Swaps in a nanobody against a clostridial immunity protein

The target was an Immunity protein 63 domain-containing protein from Clostridia, possibly a single domain of it: MISFKQNEYNKILNEINKKLSTCGYTIDDLFFHHLHFDIKFTDPFGVYIAIEKQSYIVYYLNIHGVENKETFSTREELIFQIIWDGVVNYTLQTYKNNYRKAALDLLRKIDINYYNRIVSRKSLSL

The starting nanobody, numbered sequentially along its chain like the target, was: QVQLQESGGGLVQAGGSLRLSCAASGRSIFNFGMGWFRQAPGKEREFVAAISGLNGYTNYADSVKGRFTISRDNAKNTVYLQMNSLKPEDTAVYYCAADEYQLGGDDYDYWGQGTQVTVSS

Here is the predicted structure of the unmutated complex.
């Protein structure tokens, strides 16, 4: 029998893969194998998805340990952040300039609603 | 809104070291891309160093590689530029910048007021 955590991890992975497959990417393409599930922190550059007490958590590591974490109340909010994290990571490693345009163009191909959310955040600062 | 305030500038002899600080207020900058730029008198503002918001990838201008180090302390909501082996050509006003899109690339949304660094020979 699959645990609650493992079911949730599978749902997260499946939804991400479904969104990325529409534009020909995999989760590993975006993260270069640095996205992991659960809290065994063995990758010093890793982004870790965990579930603790009904919350979705993302841990961001660097060579000094856990750099920060973000907590989300829903799977949808977690997936939004993870896809943006992946787009950012991919863009920084594959482009030499025009990073913002490249990242936004890629996000638009992956999910137009996510693109609209990101650009709407910026326009509200006016 | 994010406000950025640089500090740590001053007069230093060639070969010396300084650490610049960029304190952010208004919002956490944990996952912002952060950059340092500089502008010498009569010259265009130029890129110095950047750190991405996601996993801390850093990038440096060729003129400062091996001498300058960008870092961040999220608990203090602060970014640093450690400057070693300073040269007279490093003399400039240094600006901190923040990228809400988390890239730390070539576009930045918020800028500090600048801090003067003067390196005497």
């Amino acid at each position: 029998m699959i645990s609650f955590k493992q079911n949730e991890y599978n749902k997260i992975l499946n939804e991400i893969n479904k969104k990325l497959s529409t534009c020909g990417y995999t989760i590993d393409d975006l993260f270069f194998h640095h996205l992991h599930f659960d809290i065994k922190f063995t990758d010093p550059f890793g982004v870790y998805i965990a579930i603790e007490k009904q919350s979705y958590i993302v841990y961001y590591l660097n060579i000094h340990g856990v750099e920060n974490k973000e907590t989300f109340s829903t799977r949808e909010e977690l997936i939004f952040q993870i896809i943006w994290d992946g787009v950012v990571n991919y863009t920084l490693q594959t482009y030499k300039n025009n990073y913002r345009k490249a990242a936004l163009d890629l996000l638009r191909k992956i999910d137009i609603n996510y693109y609209n959310r990101i650009v709407s955040r910026k326009s509200l600062s006016l | 809104q994010v406000q950025l305030q640089e500090s740590g500038g001053g007069l230093v002899q060639a070969g010396g070291s300084l650490r610049l600080s960029c304190a952010a207020s208004g919002r956490s900058i944990f996952n912002f891309g952060m950059g340092w730029f500089r502008q010498a008198p009569g010259k265009e503002r130029e890129f110095v160093a950047a750190i991405s918001g996601l996993n801390g990838y850093t990038n440096y201008a060729d003129s400062v590689k091996g001498r300058f180090t960008i870092s961040r302390d999220n608990a203090k909501n602060t970014v640093y530029l450690q400057m070693n082996s300073l040269k007279p050509e490093d003399t400039a006003v240094y600006y901190c910048a923040a990228d809400e899109y988390q890239l730390g690339g070539d576009d930045y949304d918020y800028w500090g007021q600048g801090t003067q660094v003067t390196v005497s020979s």

Every structure and binding outcome described here was computed rather than measured.

1. The first mutant combined Phe30 to Ile in CDR1 with Gly105 to Asp in CDR3. Its predicted affinity was far lower than that of the starting design, which remained the running best. Phe30 had rested against the target's strand residues Tyr60, Glu67 and Asn68, while Gly105 had only grazed target Tyr99. Losing the ring may have mattered, but the mutant could not be placed reliably, and neither swap was tested alone.

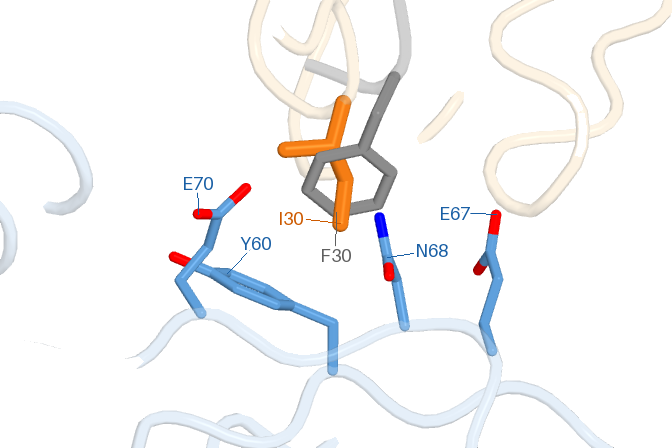
Phe30 to Ile beside target Tyr60, Glu67, Asn68 and Glu70, with the old side chain gray, the new one orange and target residues blue. Only one of the repeated predictions is pictured each time, with dashes for its possible hydrogen bonds; some don't hold up in repeat predictions, and the text doesn't count them.

2. Leu54 to Phe in CDR2, with Gly105 to Thr, left the binder predicted to hold the target about as tightly, and neither was kept. Phe54 preserved leucine's contacts with target Tyr60, Asp85 and Asn89 and also reached Phe31 and Val47. Thr105 settled against target Tyr99. Both sites evidently had room for more bulk, although the added packing brought no clear gain.

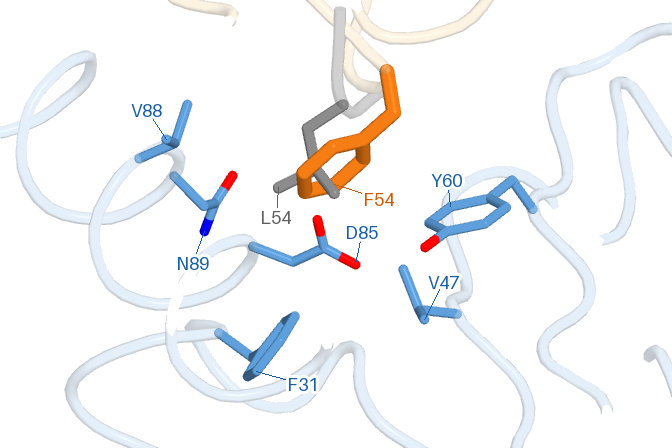
Leu54 to Phe among target Phe31, Val47, Tyr60, Asp85 and Asn89.

3. The binder with Gln102 to Thr and Asp109 to Glu, both in CDR3, was a far weaker predicted hit than the running best. Gln102 had hydrogen-bonded to target Trp84 and touched Val88, and Asp109 had formed salt bridges with Arg100 and Lys122. Threonine shortened one side chain and glutamate lengthened the other, so reach may have been at issue, but no dependable pose emerged. Both were dropped.

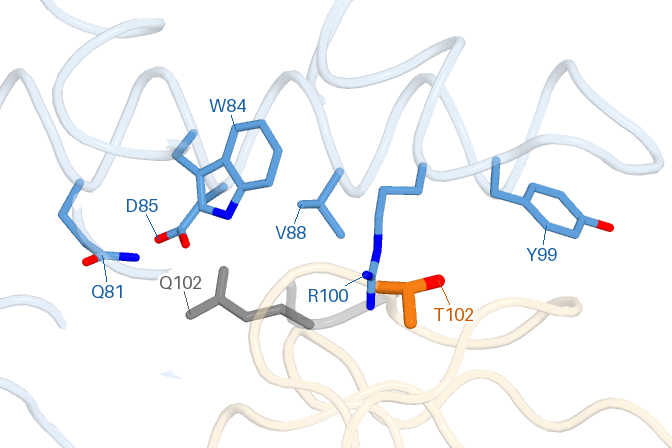
Gln102 to Thr, laid onto the earlier pose, near target Trp84 and Val88.

4. With Tyr57 to Ser, Asp107 to Glu and Asp109 to Gln in place, predicted binding fell sharply, and the mutant was discarded. Tyr57, in CDR2, had hydrogen-bonded to target Gln93, and Asp107 had held target Arg100 through a backbone hydrogen bond. Neutral Gln109 could not replace aspartate's salt bridges, a plausible cost beside a basic patch, although the uncertain pose left the cause open.

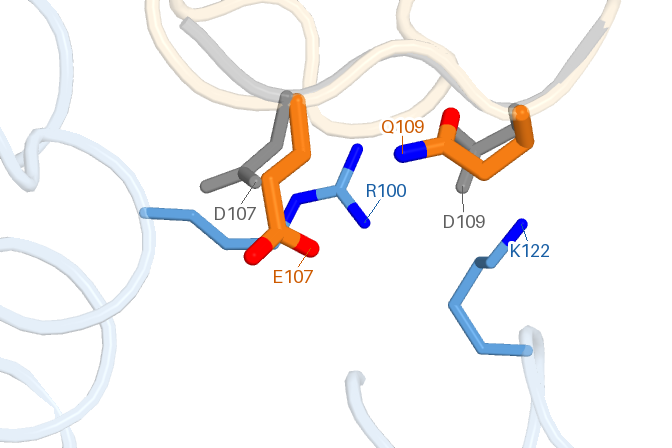
Asp107 to Glu and Asp109 to Gln, laid onto the earlier pose, beside target Arg100 and Lys122.

5. The pair Phe30 to Tyr and Gln102 to Trp underperformed the running best in prediction and was not kept. Tyrosine added a hydroxyl to the ring that had lain against target Tyr60, and tryptophan put a bulky indole where a slender amide had met target Trp84. Either might have crowded its site, but the models did not settle on a binding mode.

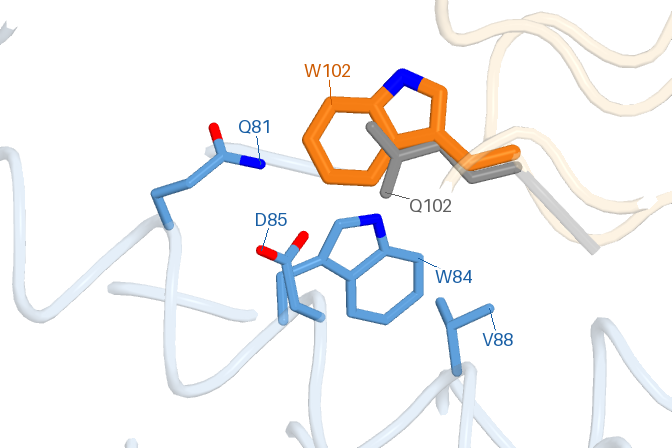
Gln102 to Trp near target Gln81, Trp84, Asp85 and Val88.

6. With Leu54 to Phe, Tyr101 to Ile and Leu103 to Met installed, the nanobody was predicted to be an inferior binder and was set aside. In CDR3, Tyr101 had lain against target Trp84, Arg100, Leu104, Ile118 and Lys122, and Leu103 among Val88, Thr91, Leu92, Tyr99, Arg100 and Ala103. Flexible methionine may have suited that largely nonpolar helical site less well, though no reliable pose was available to check.

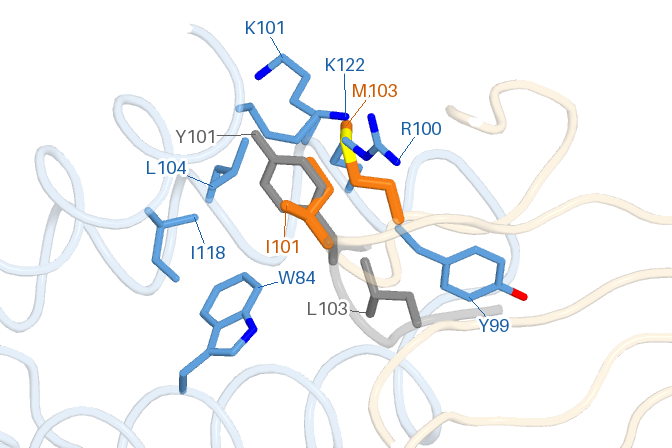
Leu103 to Met and Tyr101 to Ile, laid onto the earlier pose, near target Trp84, Tyr99, Arg100, Leu104 and Ile118.

7. The mutant with Asn31 to Arg in CDR1 and Ser52 to Val in CDR2 had higher predicted affinity and became the running best. Asn31 had hardly reached target Glu70, whereas arginine formed salt bridges with Glu70 and Asp85 and hydrogen-bonded to Tyr60. Ser52 had only brushed target Leu92, whereas valine packed against Leu92 and Tyr99. Matching charge and nonpolar surface probably outweighed the losses as the pose shifted, which included binder Asp99's salt bridge to target Arg100.

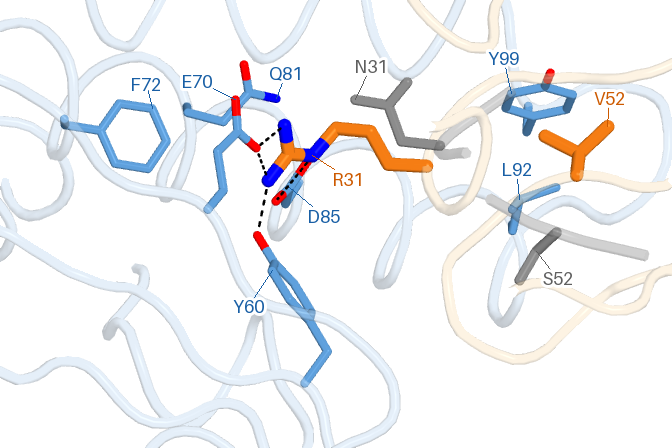
Asn31 to Arg and Ser52 to Val with target Tyr60, Glu70, Asp85, Leu92 and Tyr99.

8. Leu54 to Tyr, Tyr57 to Thr and Asp106 to Gly together tightened predicted binding, and all were carried forward. Leu54 had by then touched only target Tyr60, but tyrosine also spanned Phe31, Val47, Asp85 and Asn89, plausibly filling that site better. Thr57 gave up contacts with target Leu92, Lys96 and Asn97, and position 106 made no lasting contact before or after. The pose shifted, restoring Asp99's salt bridge and pairing framework Arg72 with target Glu67.

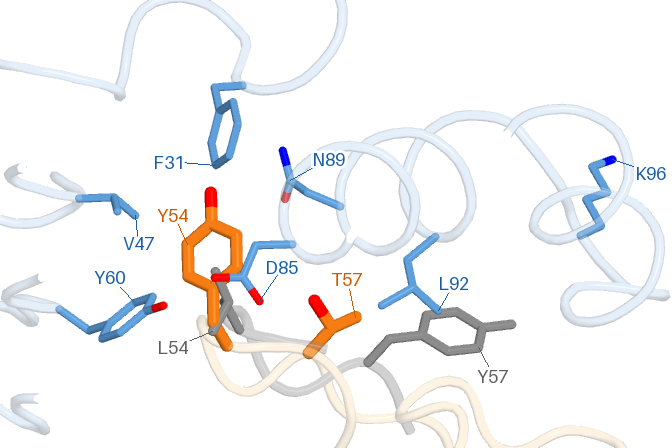
Leu54 to Tyr and Tyr57 to Thr with target Phe31, Val47, Tyr60, Asp85, Asn89, Leu92 and Lys96.

9. The binder with Phe30 to Thr, Tyr54 to Leu and Glu100 to Thr was a far weaker predicted hit and was rejected. Thr30 lost target Tyr60 and scarcely met Asn68. Leu54 reached only Tyr60 and Asn68, while position 100, in CDR3, stayed marginal. The pose moved, and binder Asn55 lost its hydrogen bond to target Asn89. Removing both rings around Tyr60 was the likeliest cause.

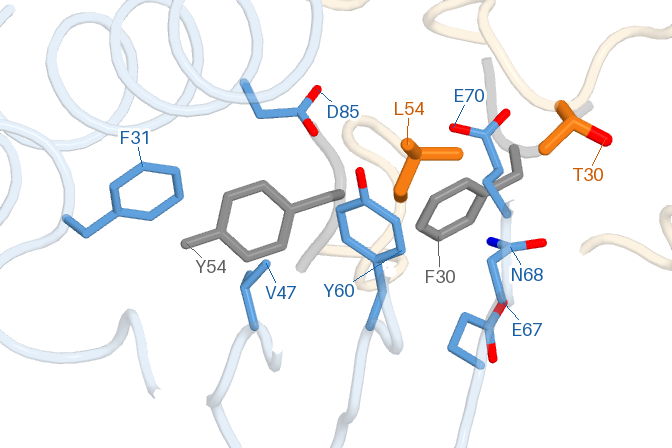
Tyr54 to Leu and Phe30 to Thr near target Phe31, Val47, Tyr60 and Asn68.

10. With Asn55 to Asp and Gly106 to Asp in place, predicted binding dropped steeply, and the running best stood. Asn55, in CDR2, had hydrogen-bonded to target Asn89, but aspartate, whose charged side chain cannot donate a hydrogen bond, only skimmed Asn89 and Gln93. Asp106 found no stable partner, and the salt bridges of binder Arg72 and Asp99 disappeared. The lost amide may have mattered, as may glycine's flexibility.

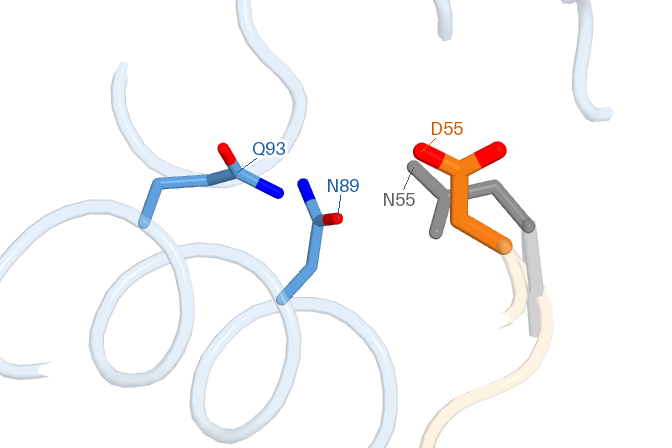
Asn55 to Asp beside target Asn89 and Gln93.

11. The pair Asn59 to Gln and Tyr101 to Ile outperformed the running best in prediction and replaced it. Asn59, in CDR2, had lacked a consistent contact, whereas the longer glutamine hydrogen-bonded to and packed against target Tyr99. Ile101 kept target Arg100, Leu104 and Ile118, traded Lys122 for Arg121, and met Trp84 through a backbone hydrogen bond, while binder Gln102 lost its own bond to Trp84. A ring therefore seemed dispensable at 101.

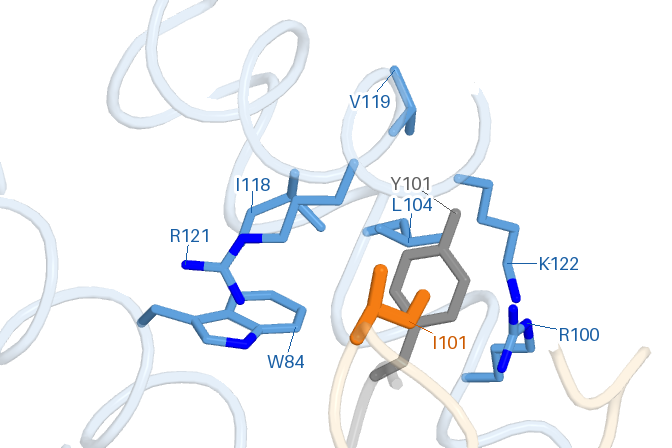
Tyr101 to Ile among target Trp84, Arg100, Leu104, Ile118, Arg121 and Lys122.

12. With Tyr54 to Ile and Ile101 to Tyr installed, the nanobody was predicted to be a far inferior binder, and neither swap was kept. Ile54 retained only target Tyr60. Tyr101 left target Arg100 and Leu104 but reached Phe80 and hydrogen-bonded to Arg121, while binder Gln59 lost target Tyr99. Since earlier running bests had carried Tyr101, the smaller side chain at 54 was the stronger suspect.

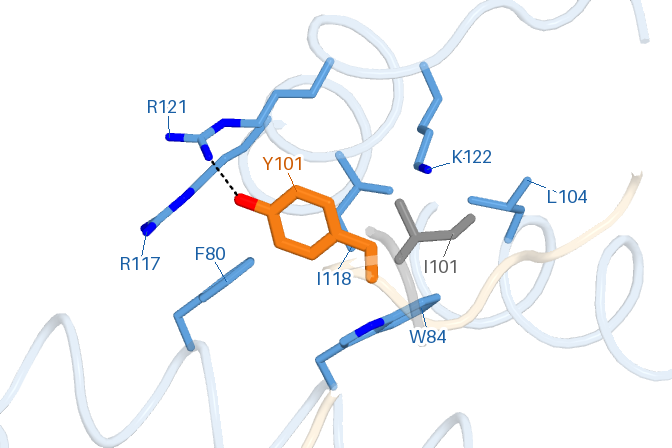
Ile101 to Tyr among target Phe80, Trp84, Leu104, Ile118 and Arg121.

13. The mutant with Gly53 to Pro in CDR2 and Asp99 to Glu in CDR3 had far lower predicted affinity and was discarded. Glu99 kept the salt bridge to target Arg100 but lost the one to Lys122. Proline, like glycine, hardly touched the target, yet the pose shifted and neighboring Tyr54 left target Phe31, Val47 and Tyr60. Proline's constrained backbone may have reshaped the loop.

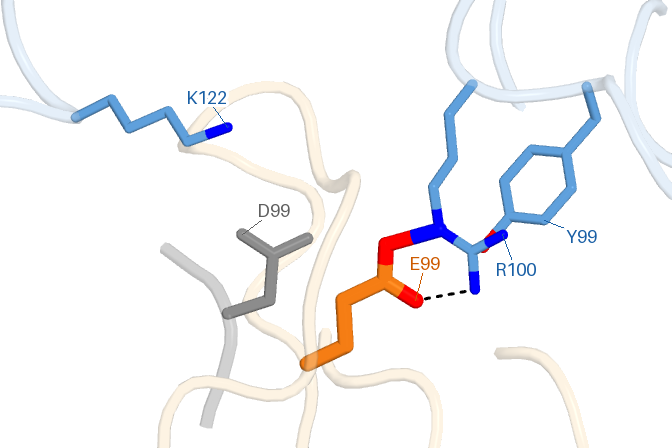
Asp99 to Glu near target Tyr99, Arg100 and Lys122.

14. Ile101 to Tyr with Gly105 to Asp tightened predicted binding, giving a new running best. Tyr101 kept target Arg100, Leu104 and Ile118 but gave up Trp84 and Arg121. Where glycine had only grazed target Tyr99 and Arg100, Asp105 packed against both and hydrogen-bonded to their backbone, as suits a carboxylate facing exposed backbone amides. That probably helped, even as binder Gln59 lost Tyr99. Both swaps had appeared in weaker mutants, so context evidently mattered.

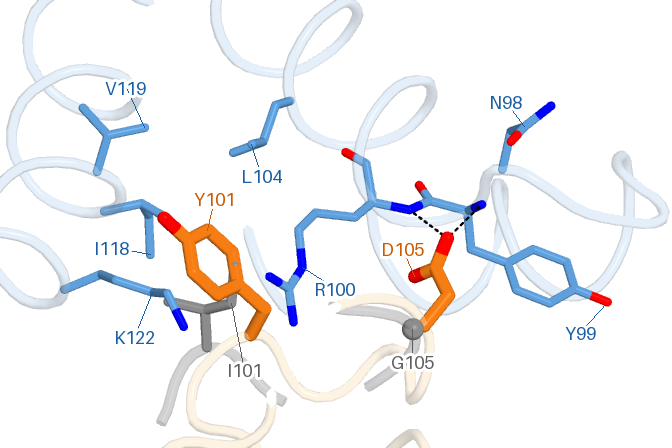
Ile101 to Tyr and Gly105 to Asp with target Tyr99, Arg100, Leu104 and Ile118.

15. The binder with Gly53 to Ile and Glu100 to Asp was a far weaker predicted hit and was rejected. Gly53 had only brushed target Val88 and Leu92, and Glu100 only Arg121, so lost contacts explained little, and no trustworthy pose was found. As with proline, position 53 may have tolerated a side chain poorly.

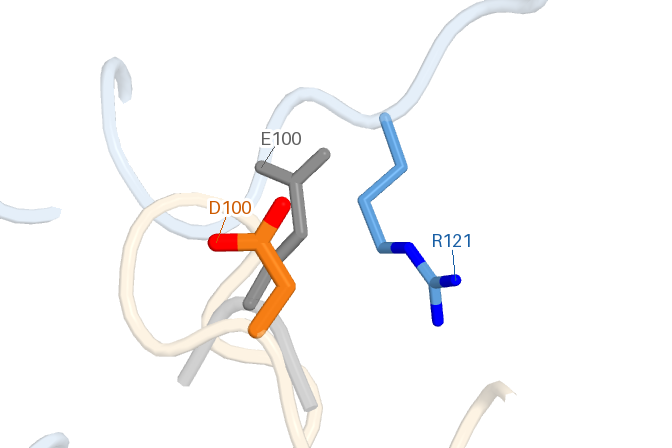
Glu100 to Asp near target Arg121.

The best design overall was mutant 14, with a confidently modelled interface and predicted binding far stronger than at the start. It carried Asn31 to Arg, Ser52 to Val, Leu54 to Tyr, Tyr57 to Thr, Asn59 to Gln, Gly105 to Asp and Asp106 to Gly.

Its sequence was: QVQLQESGGGLVQAGGSLRLSCAASGRSIFRFGMGWFRQAPGKEREFVAAIVGYNGTTQYADSVKGRFTISRDNAKNTVYLQMNSLKPEDTAVYYCAADEYQLGDGDYDYWGQGTQVTVSS

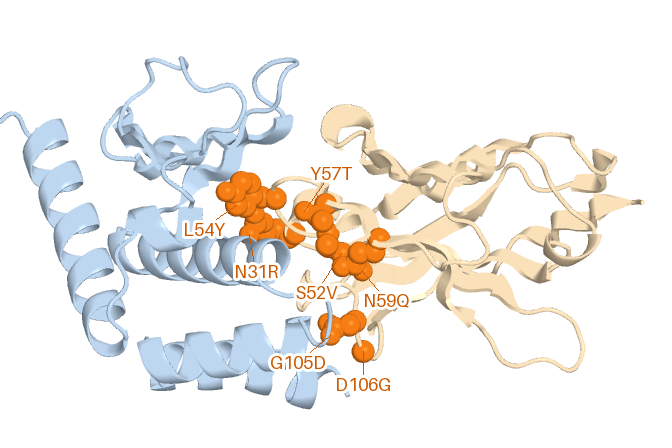
The final complex, with the target pale blue, the binder pale orange and side chains that differ from the start as orange spheres.

Around target Tyr60, the predictions favored aromatic side chains, with Phe30 on the strands and Tyr54 extending to Phe31 and Val47. They favored positive charge at binder 31, facing target Glu70 and Asp85, and neutral amides at 55 and 74, facing Asn89 and Glu67, the latter also paired with binder Arg72. The target's helices suited nonpolar groups: Val52 against Leu92, Leu103 among Val88, Leu92 and Ala103, and tyrosine or isoleucine at 101 against Leu104 and Ile118. Target Arg100 and Lys122 suited short acids at 99 and 109, with Asp105 and Asp107 adding backbone hydrogen bonds around Tyr99 and Arg100.

The predictions weighed against replacing Phe30, Gly53 or Gln102, shrinking Tyr54 to an aliphatic residue, charging position 55, and lengthening or neutralizing those aspartates. Because every swap came with others, each preference remained an inference.